# Shaping a nanobody against a DUF4180 protein

The target is the DUF4180 domain-containing protein from Sphingobacterium thalpophilum.

Target sequence: MKIDILKLNDEHIAEVSGDGILLKDLEDGLQIMADCGGVQAYKAILYQENISPDFFELKTRLAGDILQKYTLYDFDIAIVGDFERYNSKSLNDFIFESNKRKKINFVATRDEAIRKLTRS

Starting nanobody, numbered sequentially along the chain: QVQLVESGGGLVQPGGSLRLSCAASRSISILDIVGWYRQAPGKERESVASHLLFGREKYADSVKGRFTISRDNAKNTVYLQMNSLKPEDTAVYYCTTDEFRSTEFSWGQGTQVTVSS

Computed backbone of the complex, before any changes:
Amino acid sequence: MKIDILKLNDEHIAEVSGDGILLKDLEDGLQIMADCGGVQAYKAILYQENISPDFFELKTRLAGDILQKYTLYDFDIAIVGDFERYNSKSLNDFIFESNKRKKINFVATRDEAIRKLTRS
Amino acid sequence: QVQLVESGGGLVQPGGSLRLSCAASRSISILDIVGWYRQAPGKERESVASHLLFGREKYADSVKGRFTISRDNAKNTVYLQMNSLKPEDTAVYYCTTDEFRSTEFSWGQGTQVTVSS
């Protein structure tokens, strides 16, 4: 797992990347938050290719459990990927509502991720 | 299960100060949240001040500059220093904690703060 720090307008945003799946369970989600916090980043960019498909399967509760912890710890993320390929009404509704609440943001580009994480 | 016991509440005039204490039954990790919520009559509980991950401090806008959270790890104790108190700060104040790798949130029994002439 690689963490690159973006310093924008006194914001520290962690760009998290690597080979393969970096987030496959709640423990990985907690560890990502801890590693980012250890370098004073409380906002992160994640990439869909580094996230287990289980995250996008709502019955696993993985997304819900991570959202609960990230909200409690005031940790904001943006996930860069292609979310129009999903054919699930419940997932699409979750993505729509998550983007309104601004704790887990689903975006198409890195530039949009930066904009979502630096708006306030 | 961590036990949390608050103390230091009371009656104080506007502009006054109080220091709340919260004794924890065991040490609280730097990864854990520890903080203070309050609940005024007829209102929902609201977060007041917290130490988040690695001791990052967060305050409600209504208390910024007036309240300060601190901790003494040797005594497993968390403090809330409340200065320039206003009648709208009147509430029951609860000490709270979240264990980083747990899904359970702990509460104390609360201590009453009343700001009145």

All structures and binding outcomes here are computed predictions, and none has been measured in an experiment.

## CDR1 and the CDR2 salt bridge

The first variant changes D to E at position 32, in the binder's CDR1, where aspartate only grazes the target's Y73. This is predicted to weaken binding greatly. Glutamate also grazes Y73. Elsewhere, binder R56 gains a hydrogen bond to that tyrosine's backbone, binder K58 stops packing against target D74, and binder R101 loses its hydrogen bond to target Q31. One extra carbon may be enough to unsettle neighbouring loops.

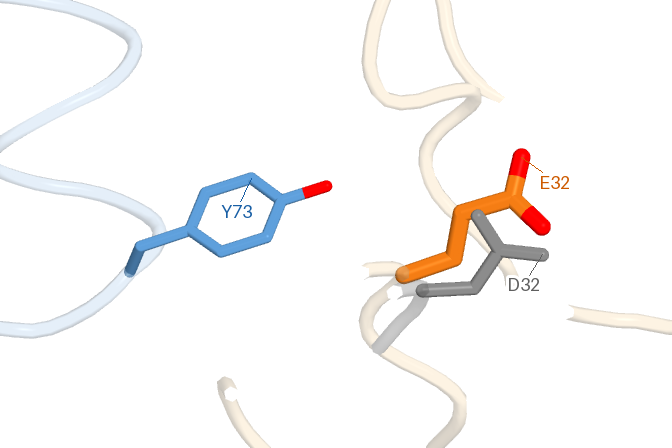
D to E at position 32 beside target Y73, with the old side chain gray, the new one orange and the target blue. Dashes in these pictures mark polar contacts in a single prediction; the description keeps to bonds found in a majority of the models.

Back on the starting design, the same lightly touching residue goes from D to W at position 32. The modelled interface deteriorates. Despite its bulk, tryptophan hardly meets target Y73, and binder K58 again loses its packing with target D74.

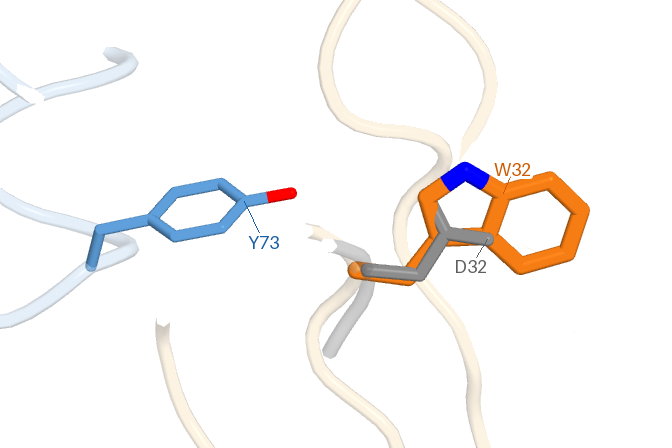
D to W at position 32, near target Y73.

In CDR2, R to S at position 56 replaces an arginine that lies against target Y42 and D74, holding the latter by a salt bridge and a hydrogen bond to its backbone. The change is predicted to be strongly deleterious. No reliable pose emerges, probably because a short, neutral serine cannot supply those interactions.

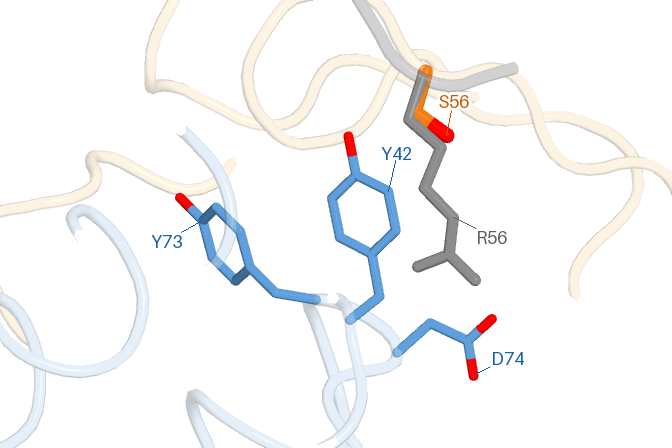
R to S at position 56, with target Y42, Y73 and D74.

Next comes I to F at position 28, a CDR1 site with no lasting target contact. The modelled interface improves, making this variant the current lead. Phenylalanine has no steady partner on the target either, so the contacts do not explain the gain.

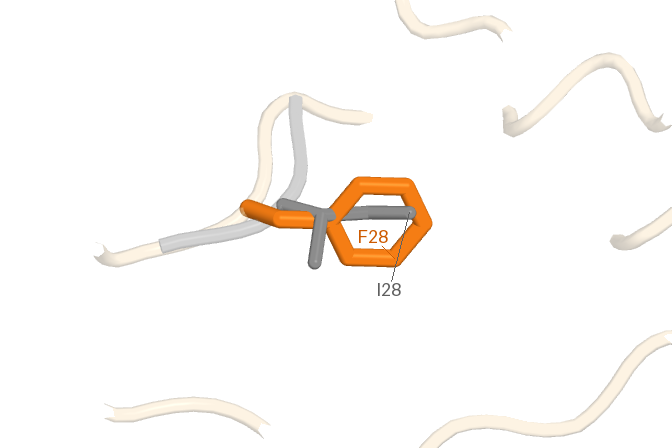
I to F at position 28, with no target residue close enough to show.

## The loops against the target's helices

Changing F to V at position 54 removes a CDR2 ring that rests on the target's helical G37 and G38. Binding is predicted to weaken sharply. Valine reaches only G37, which binder L53 now touches too. Glycines leave a helix's backbone exposed, and a broad ring probably covers it better than a short branch.

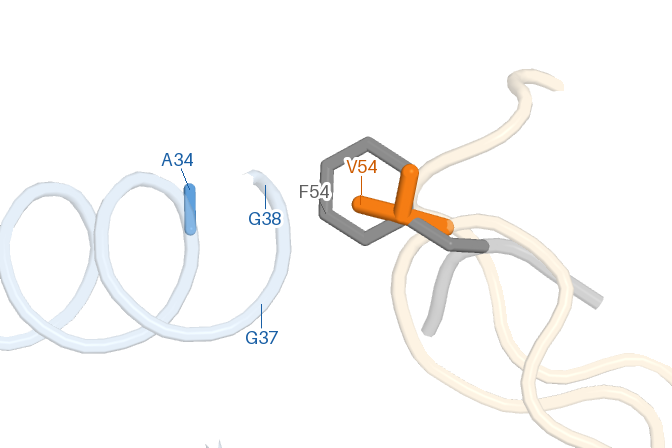
F to V at position 54, facing target A34, G37 and G38.

D to W at position 32 returns, now on the lead carrying F28, whose aspartate still just brushes target Y73. This time the change is predicted to be severely deleterious. The nanobody cannot be placed with confidence, suggesting that aspartate matters in a way its target contacts do not show.

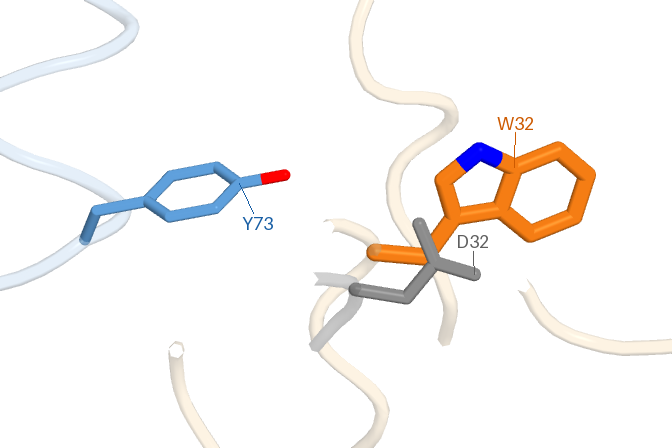
D to W at position 32, alongside target Y73.

In CDR3, F to V at position 100 alters a residue that nestles among target L30, M33, A34 and Y73 while its backbone hydrogen-bonds to target K69. The modelled interface deteriorates dramatically, leaving no dependable pose. Valine is hydrophobic too, but likely too small to span this patch.

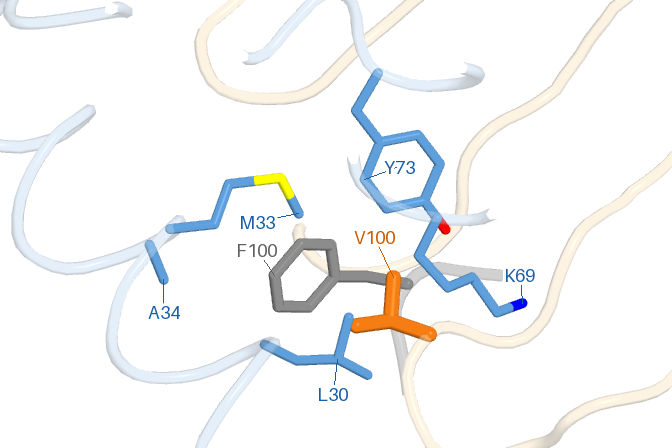
F to V at position 100, amid target L30, M33, A34, K69 and Y73.

With L to Y at position 52, a ring replaces a CDR2 leucine that skims target L72, Y73 and D74. This is predicted to weaken binding. Tyrosine settles against Y73 and D74, but binder L53 trades target Y73 for G37. The new contact may come at its neighbour's expense.

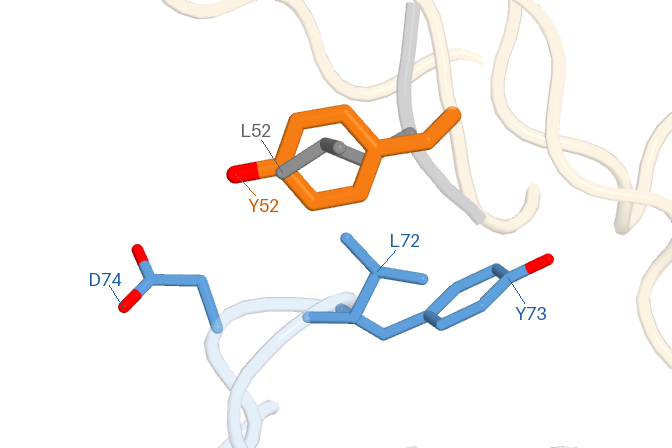
L to Y at position 52, near target L72, Y73 and D74.

F to G at position 54 strips away the side chain covering target G37 and G38. The predicted effect is deleterious. Glycine scarcely reaches target Y42, and binder L53 loses its packing with target Y73. Binder R56 stops packing against target D74 but gains a hydrogen bond to Y73's backbone. The ring may therefore help position the rest of CDR2, though the contacts leave unclear why glycine costs less than valine.

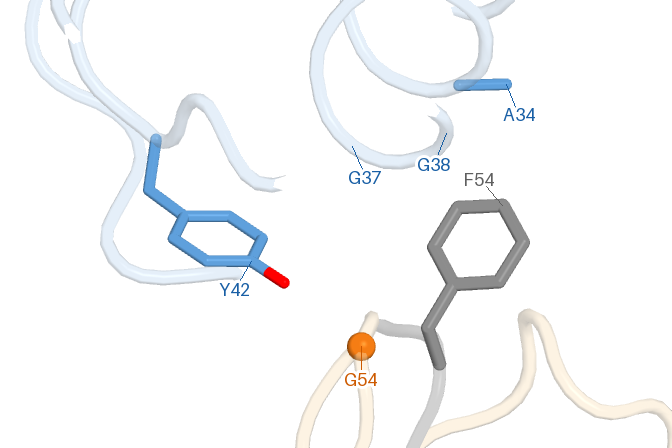
F to G at position 54, with target A34, G37, G38 and Y42.

Another variant makes the change R to L at position 56, where arginine touches target Y42 and pairs with target D74. Predicted binding weakens greatly. Leucine keeps the Y42 contact but loses every link to D74. Taken with serine, this suggests that the charged, hydrogen-bonding tip is what counts.

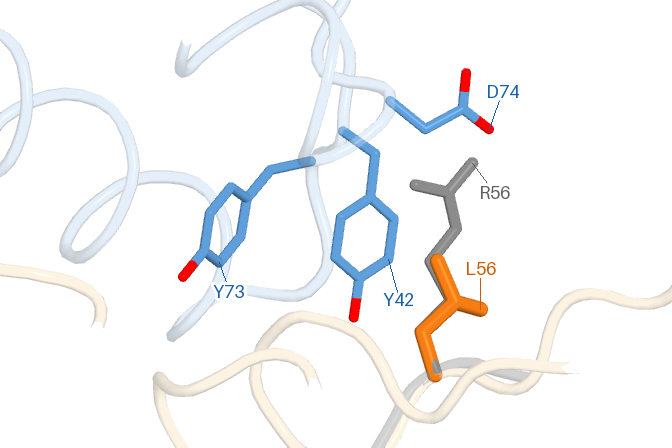
R to L at position 56, beside target Y42, Y73 and D74.

F to R at position 54 exchanges the ring on target G37 and G38 for a flexible, charged chain. The modelled interface deteriorates. Arginine covers both glycines and hydrogen-bonds to the backbone of target A34, while binder K58 ends up near the similarly charged target K103. The added bond apparently cannot make up for losing a rigid aromatic face.

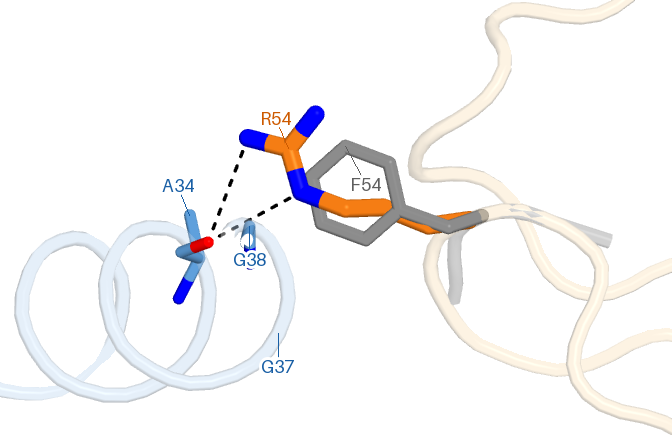
F to R at position 54, against target A34, G37 and G38.

In CDR1, I to V at position 33 trims a carbon from a side chain touching target L72 and Y73. This is predicted to be deleterious. Valine retains only Y73, which binder L52 now also leans on, and binder K58 sits near target K103. The lost reach to L72 is the likely cost.

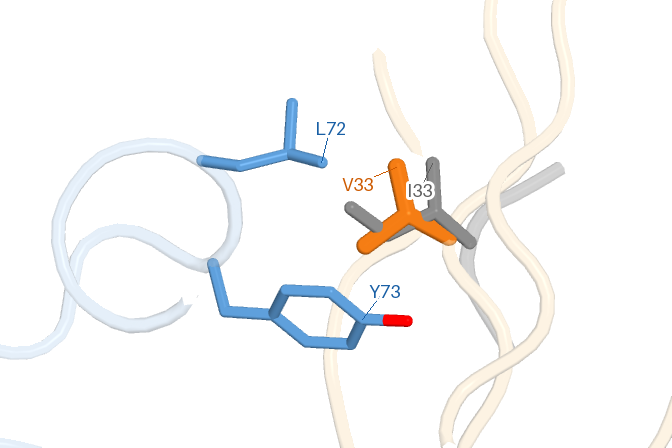
I to V at position 33, with target L72 and Y73.

F to Y at position 54 adds a hydroxyl to the ring lying across target G37 and G38. The change is predicted to strengthen binding, and Y54 joins F28 in the current lead. Tyrosine keeps both glycine contacts and hydrogen-bonds to the backbone of target A34, seemingly combining phenylalanine's flat face with the bond arginine made. Binder K58 approaches target K103 here too, so that pairing appears tolerable.

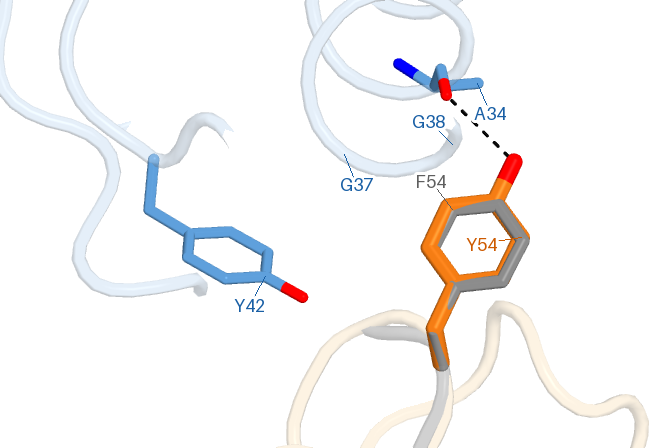
F to Y at position 54, with target A34, G37, G38 and Y42.

## Around the target's L72 and Y73

The change L to V at position 31 shortens a CDR1 residue in faint contact with target Y73. Binding is predicted to weaken. Valine touches Y73 just as faintly, so the contacts offer no explanation.

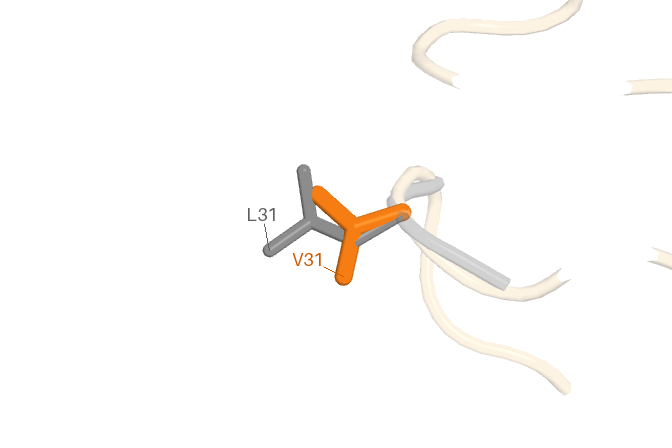
L to V at position 31, with no target residue near enough to draw.

In CDR3, D to L at position 98 replaces a well-connected aspartate, which forms a salt bridge with target K69, lies against target L72 and Y73, and hydrogen-bonds to Y73 through both backbone and side chain. The change is predicted to be beneficial, and L98 enters the current lead. Leucine only brushes those three residues, and binder R101 loses its hydrogen bond to target Q31, but the backbone of binder L31 gains one to Y73. Perhaps that bond, or no longer having to shed water from a charged group, outweighs the losses.

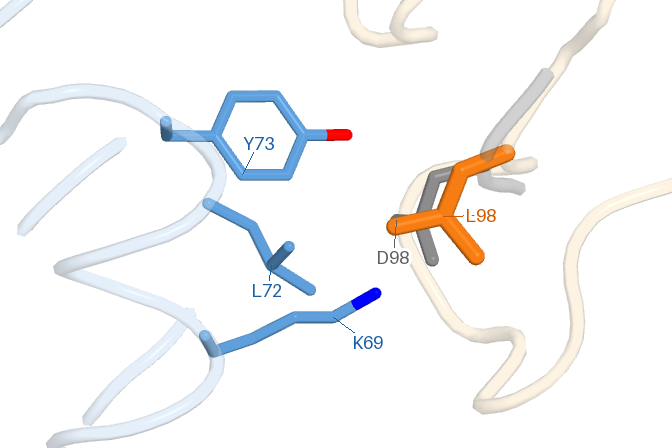
D to L at position 98, near target K69, L72 and Y73.

On this lead, I to T at position 33 puts a smaller, polar residue where isoleucine meets target L72 and Y73. The modelled interface deteriorates. Like valine, threonine keeps Y73 and loses L72, again pointing to a need for hydrophobic reach.

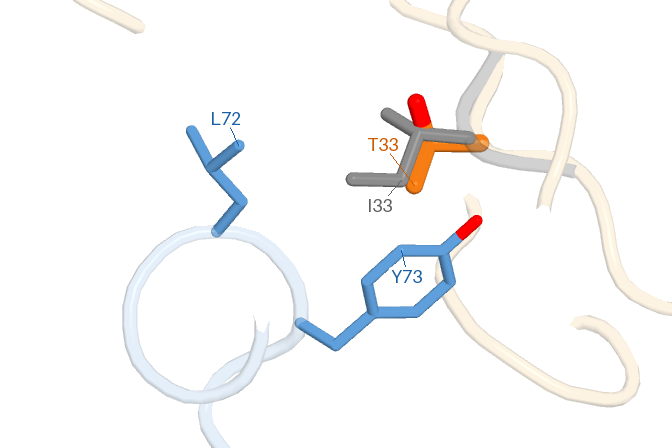
I to T at position 33, facing target L72 and Y73.

L to I at position 31 moves the branch point of a residue whose backbone now hydrogen-bonds to target Y73. This is predicted to weaken binding substantially. The bond survives, but the pose shifts, binder L53 leaves target Y42, and binder K58 moves away from target K103. Isoleucine and valine both branch next to the backbone, which may suit this loop poorly.

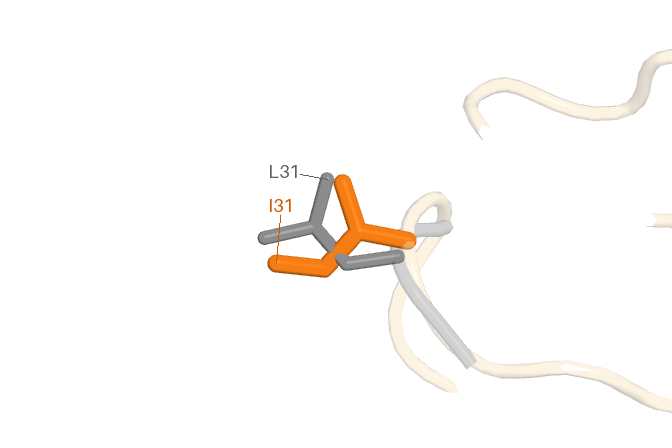
L to I at position 31, with no target residue within drawing range.

D to V at position 32 makes a hydrophobic residue of the aspartate at the edge of target Y73. The predicted effect is strongly deleterious, and no trustworthy pose is found. Since glutamate and tryptophan also fare poorly, aspartate's particular length and charge may support the shape of CDR1.

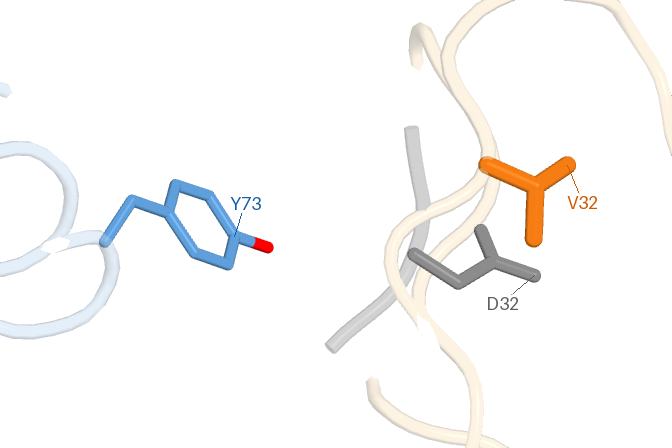
D to V at position 32, next to target Y73.

## The interface as a whole

The best design carries I to F at position 28, F to Y at position 54 and D to L at position 98. Its interface is confidently modelled, and its predicted binding is far better than that of the starting nanobody.

Final sequence: QVQLVESGGGLVQPGGSLRLSCAASRSFSILDIVGWYRQAPGKERESVASHLLYGREKYADSVKGRFTISRDNAKNTVYLQMNSLKPEDTAVYYCTTLEFRSTEFSWGQGTQVTVSS

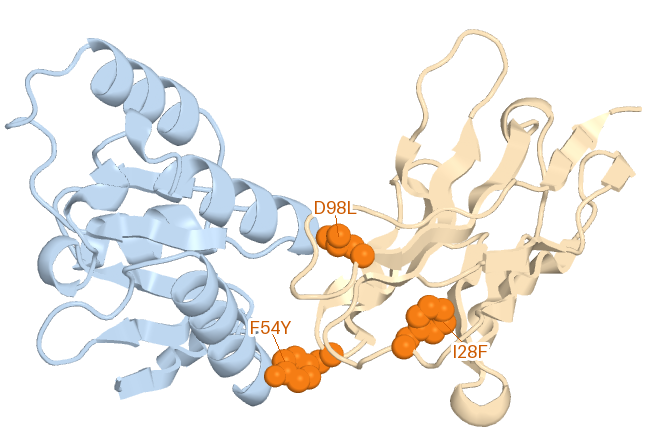
The final complex, with the target pale blue, the binder pale orange and the changed side chains as orange spheres.

The predictions favor a binder that lays aromatic rings on the target's helical surface: F100 over target L30, M33, A34 and Y73, and Y54 over target G37 and G38, with a hydrogen bond to A34's backbone. They also favor arginine at binder position 56 to pair with target D74, and isoleucine at 33 to reach both target L72 and Y73. Smaller replacements at all four binder sites are predicted to weaken binding.

Around that core, the predictions prefer the binder's F28 and L98, for less certain reasons, and favor keeping its L31, D32 and L52. They argue against branching next to the backbone at 31, adding tyrosine's bulk at 52, and assuming that a residue with little target contact, such as D32, is free to change.